The target is an ATP-binding protein from Streptomyces.

Target sequence: MSSATAPHRVSAAPSLAVTLENTPEAAAVARDVAGDFLKGLGPPPDRDASDAVVLIVSELVTNAVRHTLTRTCTLSLAAAPGTVTVAVSDASPRPPCERNPDVRGEGGGFGWPMVRRLAVSTSVETSAQGKTVTAVVAREGRRSA

Starting binder sequence: MKITLEDIIKEVKRFFAAFGKHYPSVNTSIESIEFMIEQVELRHKAGEISEEVARDALKYLREILAKLKERRKKEEAQ

Backbone model:
Amino acid sequence: MSSATAPHRVSAAPSLAVTLENTPEAAAVARDVAGDFLKGLGPPPDRDASDAVVLIVSELVTNAVRHTLTRTCTLSLAAAPGTVTVAVSDASPRPPCERNPDVRGEGGGFGWPMVRRLAVSTSVETSAQGKTVTAVVAREGRRSA
Amino acid sequence: MKITLEDIIKEVKRFFAAFGKHYPSVNTSIESIEFMIEQVELRHKAGEISEEVARDALKYLREILAKLKERRKKEEAQ
């Protein structure tokens, strides 16, 4: 991997990727990153869509920190005309277990069901290099006229 | 191991803390509290929450929901 990231083929699409330390503070850092990203969009998503993105970022990063075998995870944000995509990646080689209850006794979270409620689509991709959880959020503009 | 009322209260606090320095909209808050009510009911039916804890948690969540709906009415009026 080169030390410089090549630009996307279309430079008008806003995106970012950040590496987060797997610490208790990771979700707070992720929320700040997401909030700044959304404020920088022109136009920013409506309030409900922005709230959904922030909540999803918090839930996905919290899940990655709790269940990863590695010291870091990567948060990616990308904007398109009708959507904001949130992706969180870790280097865990284990495939996801969609219906498996949390066998460590922590199964009380409402997080993944809430993410699925708020996103228009979700996906989990697994490779030898790790796992990526993706959620796509509609950024429907609200007409306030 | 069964879910306690303290666990439910922590989830509500975690929901609002998820926004950090941004407070969620009243609509987002209402939808999220309604979702939590659904989850309490489902987990009670599955045996993960006792009848007493479910009753207390639903009372707590419904009181929050009522205040949020009243706030939404005030915002819609002005």
């Amino acid at each position: 991997m080169s030390s410089a990231t090549a630009p996307h083929r279309v430079s008008a699409a806003p995106s970012l990727a950040v590496t987060l330390e797997n610490t208790p503070e990771a979700a707070a850092v992720a929320r700040d990153v997401a909030g700044d990203f959304l404020k920088g969009l022109g136009p920013p998503p409506d309030r409900d869509a922005s709230d959904a993105v922030v909540l999803i970022v918090s839930e996905l990063v919290t899940n990655a920190v709790r269940h990863t075998l590695t010291r870091t995870c990567t948060l990616s944000l990308a904007a398109a005309p009708g959507t904001v995509t949130v992706a969180v990646s870790d280097a865990s080689p284990r495939p996801p277990c969609e219906r498996n209850p949390d066998v460590r006794g922590e199964g009380g979270g409402f997080g993944w069901p809430m993410v699925r409620r708020l996103a228009v689509s979700t996906s989990v991709e697994t490779s030898a290099q790790g796992k990526t959880v993706t959620a796509v959020v509609a950024r429907e503009g609200r007409r306030s006229a | 191991m069964k879910i306690t009322l303290e666990d439910i209260i922590k989830e509500v606090k975690r929901f609002f803390a998820a926004f950090g320095k941004h407070y969620p909209s009243v609509n987002t808050s209402i939808e999220s509290i309604e979702f939590m009510i659904e989850q309490v009911e489902l987990r009670h039916k599955a045996g993960e929450i006792s009848e007493e804890v479910a009753r207390d948690a639903l009372k707590y969540l419904r009181e929050i929901l009522a205040k949020l709906k009243e706030r939404r009415k005030k915002e819609e009026a002005q």

Every structure and outcome here is a computational prediction, with nothing measured in a lab.

## Variant 1

What does H22A/F35Y do to the starting binder? The variant underperforms it in silico and is dropped. Binder F35 originally rests on target P113, M114 and R117, while binder H22 has no lasting contact. An added hydroxyl may suit that largely nonpolar patch poorly, but the variant cannot be placed reliably, so its contacts offer no explanation.

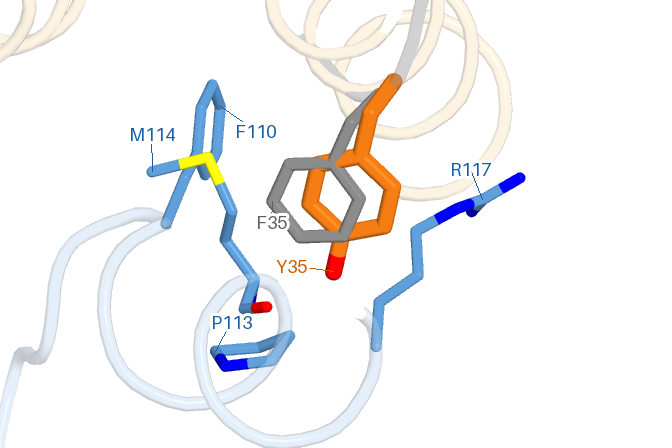
F35Y is shown with the old side chain gray, the new one orange, and target F110, P113, M114 and R117 blue. Dashes in these pictures mark polar contacts in a single prediction; the text counts only contacts that most of the models share.

## Variant 2

How does S32A/M36F compare with the start? It outperforms it in silico and becomes the running best. Binder A32 only grazes target M114, where serine packed, and F36 takes over methionine's contact with target F110. Elsewhere, binder E31 gains a salt bridge to target R117. Aromatic packing or the new charge pair could help, but neither change can be credited alone.

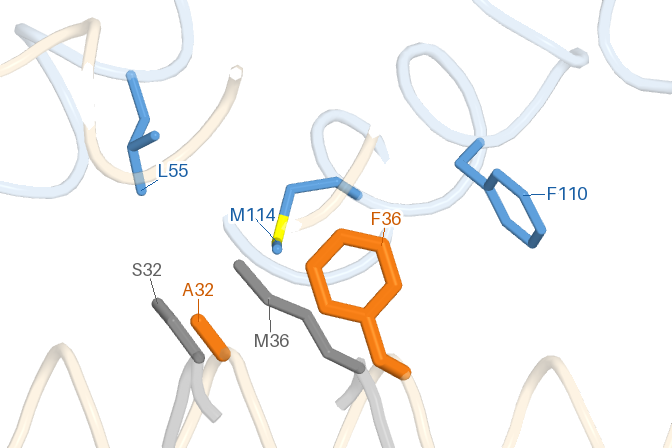
M36F and S32A appear with target L55, F110 and M114.

## Variant 3

What follows from M1Y/R14H? It underperforms the running best in silico. Binder position 1 makes no stable contact in either form. In the first helix, R14 forms a salt bridge with target E59, which H14 hardly reaches, so the shorter, mostly uncharged histidine is the likelier cause.

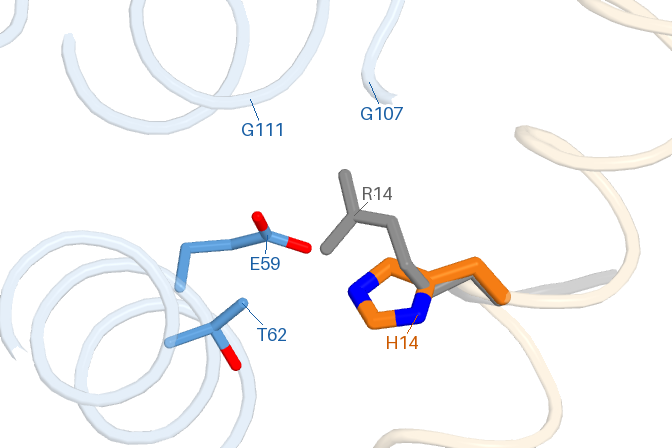
R14H is drawn with target E59, T62, G107 and G111.

## Variant 4

What happens with P24E/S25P, in the loop after the binder's first helix? The design underperforms by a wide margin in silico. Binder S25 hydrogen bonds to target D48 and D51, using its backbone as well for D51. Proline, lacking both a hydroxyl and a backbone NH, merely rests against D51, which plausibly explains the drop. Binder position 24 stays peripheral, and new packing by I3 and Y23 evidently does not compensate.

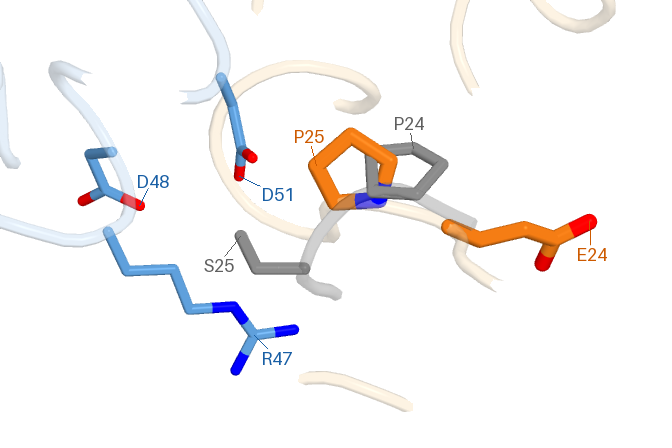
S25P and P24E are shown beside target R47, D48 and D51.

## Variant 5

Where does E11L/P24A leave the design? In silico, it underperforms badly. Binder L11 lies against target F110 as glutamate did, and position 24 still only brushes the target. Binder F15, however, loses its packing on target M114. Removing proline may loosen the loop, but contacts at the changed sites do not explain so large a fall.

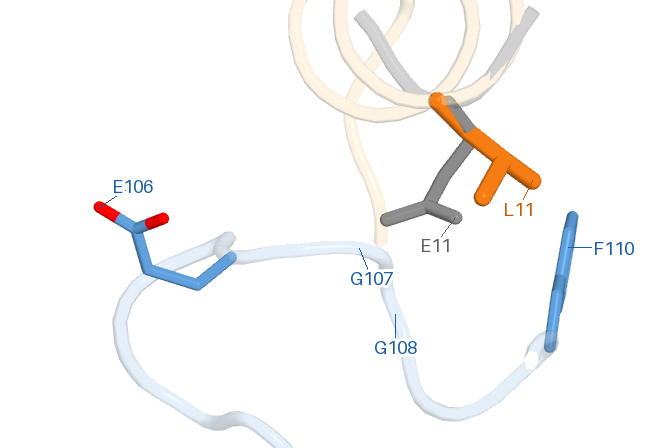
E11L appears with target E106, G107, G108 and F110.

## Variant 6

How does H22G/E31F fare? It outperforms the running best in silico, and both changes are carried forward alongside S32A/M36F. Binder position 31, in the second helix, trades its salt bridge with target R117 for packing on R117 and L118, while binder F36 now also reaches target M114. A ring may suit leucine and arginine's hydrocarbon stem better than a charge does. Binder position 22 has no steady partner before or after, though glycine could affect the loop's shape.

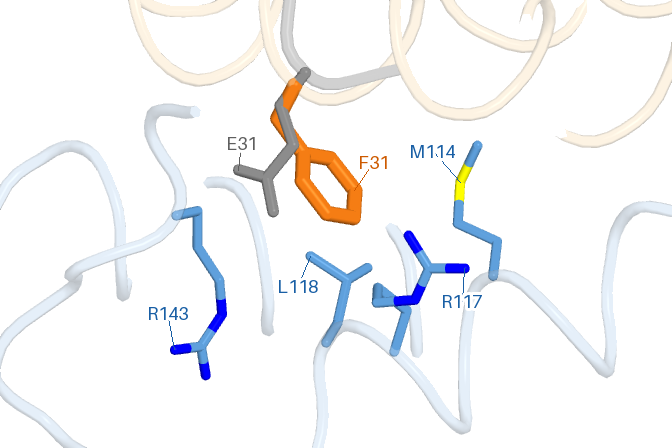
E31F is shown with target M114, R117, L118 and R143.

## Variant 7

What is the effect of F15S/F31T? The variant greatly underperforms in silico. Binder F15 sits on target L55 and M114, and binder F31 on target R117 and L118. Serine and threonine make only glancing contacts, probably because they are too small and polar to cover these greasy surfaces.

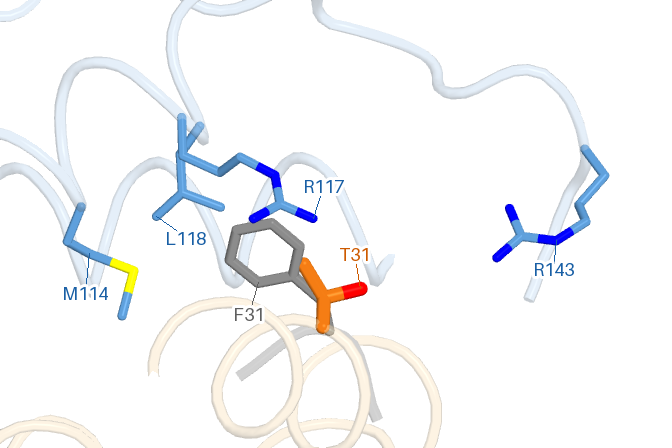
F31T is drawn near target M114, R117, L118 and R143.

## Variant 8

What if different rings come in through F31Y/F35H? The result underperforms heavily in silico. Binder Y31 only skims target R117 and L118, where phenylalanine packed. Binder H35 keeps the contacts with target F110, P113 and M114 and adds a hydrogen bond to the F110 backbone. Both new rings are more polar, and burying them may cost more than that bond returns.

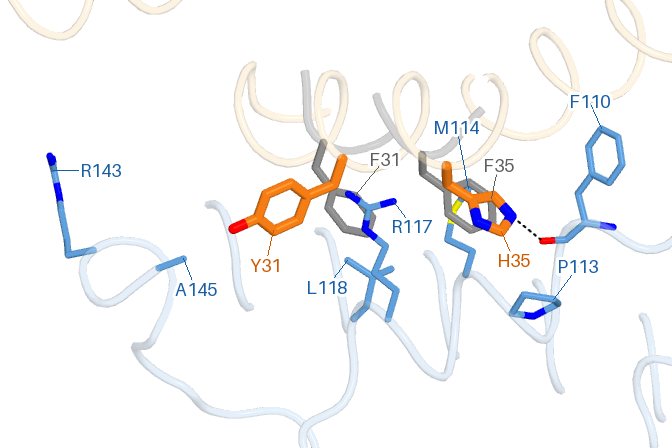
F35H and F31Y appear with target residues including F110, P113, M114, R117 and L118.

## Variant 9

How does the pairing D7T/F35H behave? It underperforms sharply in silico. Binder position 7 goes from no lasting contact to grazing target G107 and G108. Binder H35 hydrogen bonds to target R117 and the F110 backbone, but gives up phenylalanine's packing on F110. A second large drop casts suspicion on histidine here, although neither variant isolates it.

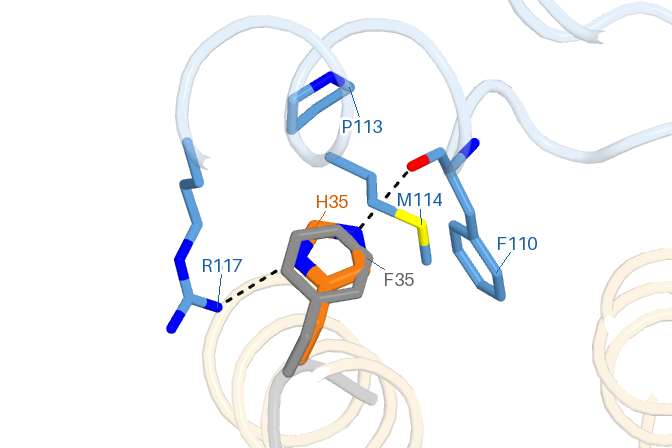
F35H is shown among target F110, P113, M114 and R117.

## Variant 10

What comes of R14Y/F19N in the binder's first helix? In silico, this variant underperforms by far. Binder Y14 packs against and hydrogen bonds to target T62, abandoning the salt bridge with E59. Binder F19 had covered target D51, V54 and L55, whereas N19 just brushes target R31 and S58. Either the lost charge pair or the lost nonpolar cover could be responsible.

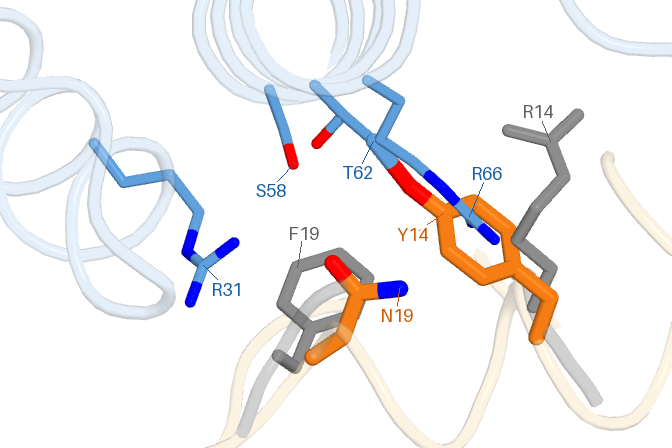
R14Y and F19N appear with target R31, S58, T62 and R66, the old binder overlaid on the new pose.

## Variant 11

How does the design respond to E34I/R43I in its second helix? It underperforms severely in silico. Binder R43 hydrogen bonds to the backbone of target G109 and leans on F110, while I43 meets target V103 instead. A glycine-rich loop exposes backbone groups that a long donor can reach, so losing arginine probably matters. Binder position 34 gives up only a faint touch on target A145.

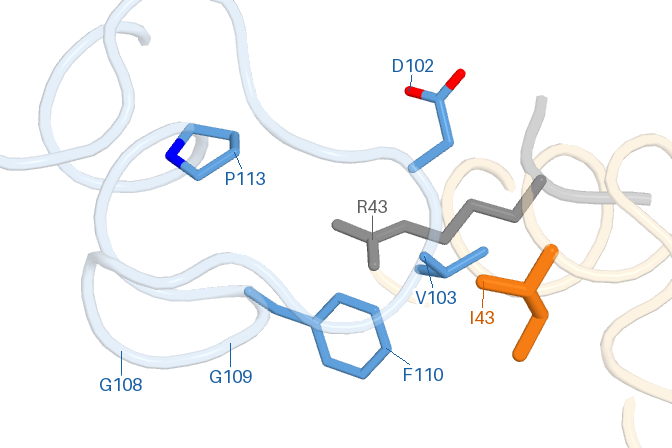
R43I is drawn with target D102, V103, G108, G109, F110 and P113.

## Variant 12

What does D7N/S25H bring? The variant underperforms by a large margin in silico. Binder position 7 remains without a steady partner. H25 retains serine's packing on target R47 and its backbone bond to target D51, but the side-chain bonds to D48 and D51 vanish. Binder T28 also replaces N27 in bonding to target D48. Histidine seems too bulky for serine's place between these acids.

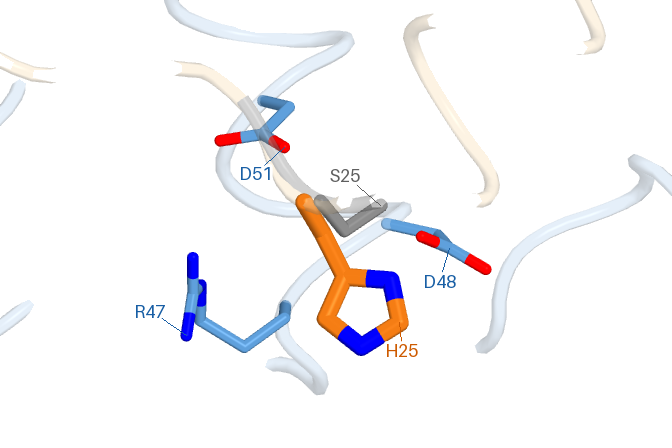
S25H is shown beside target R47, D48 and D51.

## Variant 13

Where does F19Y/T28K land? It greatly underperforms the running best in silico. Binder Y19 keeps target D51 and L55 but loses V54. Binder K28 still lies on target D51, yet lacks threonine's hydrogen bond and forms no salt bridge. Binder S25 and N27 also lose their bonds to target D48, suggesting that this acidic patch needs precise geometry more than an opposite charge.

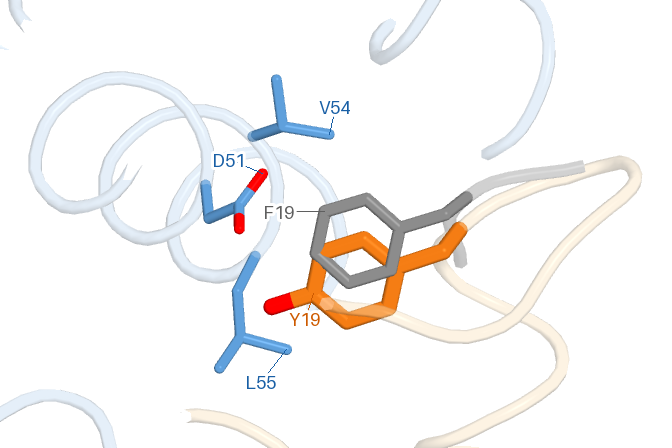
F19Y appears with target D51, V54 and L55.

## Variant 14

What happens under R14E/S25I? The design underperforms heavily in silico. Binder E14 loses the salt bridge to target E59, whose charge it now shares, and only grazes target R66. Binder I25 keeps none of serine's contacts with target R47, D48 and D51. The binder also shifts on the target, plausibly because both polar anchors are gone.

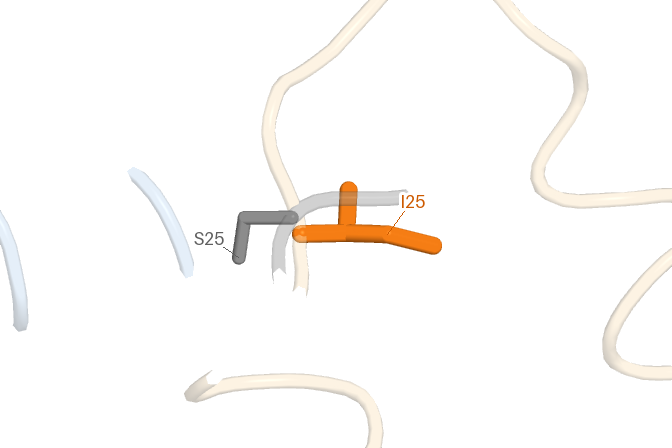
S25I is shown with the old binder overlaid on the new pose and no target residue near enough to draw.

## Variant 15

How does F15L/F31Q compare? In silico, it underperforms badly. Binder L15 holds on to target M114 but no longer packs against L55, and binder Q31 loses the ring's contacts with target R117 and L118. As with F15S/F31T, broad nonpolar side chains appear favored, though the two positions' contributions cannot be separated.

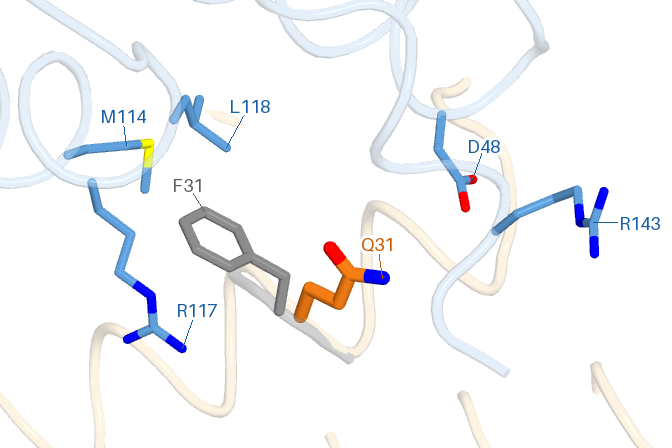
F31Q is drawn with target D48, M114, R117, L118 and R143.

## Variant 16

What results from E11D/F35I? The variant underperforms steeply in silico. Binder D11 stays on target F110 and adds hydrogen bonds to the G109 and F110 backbone. Binder I35 packs against target M114 and R117, leaving F110 and P113. Farther away, binder Y23 and N27 lose their bonds to target R47 and D48, so these losses may outweigh the added contacts.

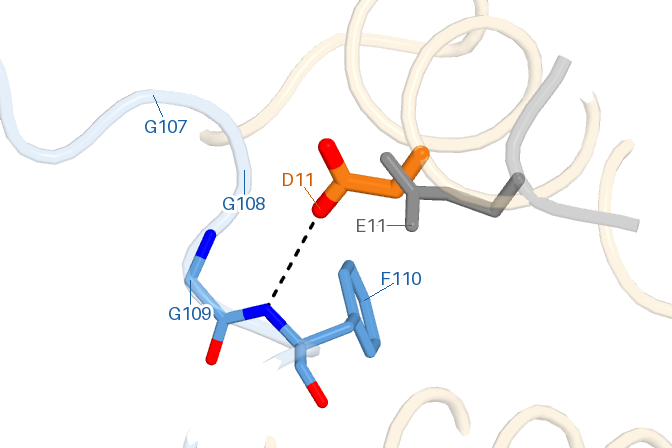
E11D appears beside target G107, G108, G109 and F110.

## Variant 17

What does E34N/F36S do? It roughly matches the running best in silico and is not carried forward. Binder N34 loses a slight touch on target A145, while S36 keeps target F110 but lets go of M114. The ring at binder position 36 thus seems dispensable here, a caution against crediting it for the gain from S32A/M36F.

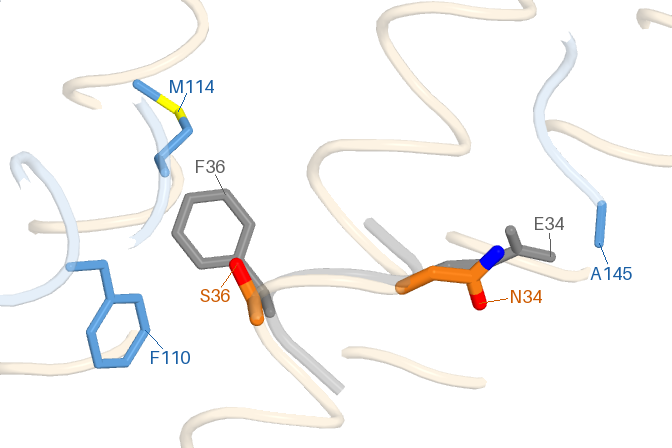
F36S and E34N are shown with target F110, M114 and A145.

## Variant 18

How does S25P/K69E turn out? It underperforms by a wide margin in silico. Binder position 69, in the third helix, has no stable contact either way. P25 again rests on target D51 without serine's hydrogen bonds, and binder F19, N27 and T28 shed contacts too. Disruption around the loop is the likeliest reason.

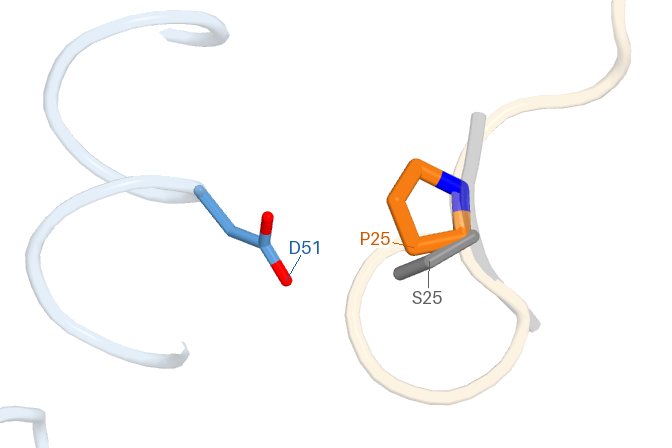
S25P appears with target D51, the old binder superimposed on the new pose.

## What the predictions favor

The overall best design is variant 6, carrying H22G/E31F/S32A/M36F. It far outperforms the start in silico, and its interface is confidently predicted.

Final binder sequence: MKITLEDIIKEVKRFFAAFGKGYPSVNTSIFAIEFFIEQVELRHKAGEISEEVARDALKYLREILAKLKERRKKEEAQ

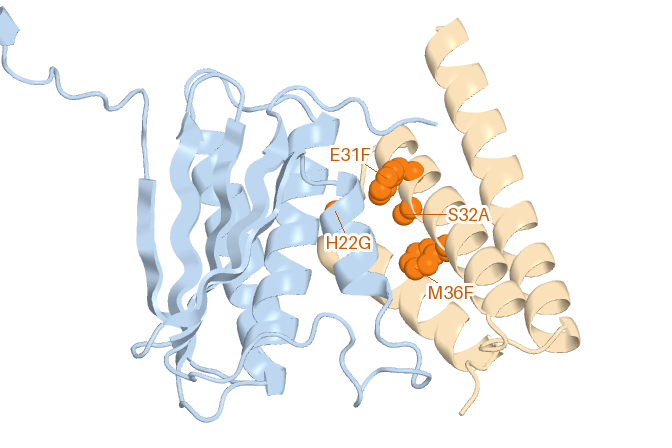
The whole complex shows the target in pale blue, the binder in pale orange, and side chains that differ from the start as orange spheres.

Because changes came in pairs, each position's preference is an inference. The predictions favor phenylalanine at binder positions 15, 19, 31 and 35, covering the nonpolar surface of target V54, L55, F110, P113, M114 and L118. Binder position 36 appears more tolerant.

Around that core, they favor small hydrogen-bonding side chains, binder S25, N27 and T28, against target D48 and D51. They also favor arginine at binder position 14 to pair with target E59, and at binder position 43 to reach the backbone of target G109. Binder E11 is best left in place against target F110.

They disfavor smaller or more polar replacements for the core phenylalanines, proline or bulky residues at binder position 25, and removal of either arginine, even when the replacement makes new contacts of its own.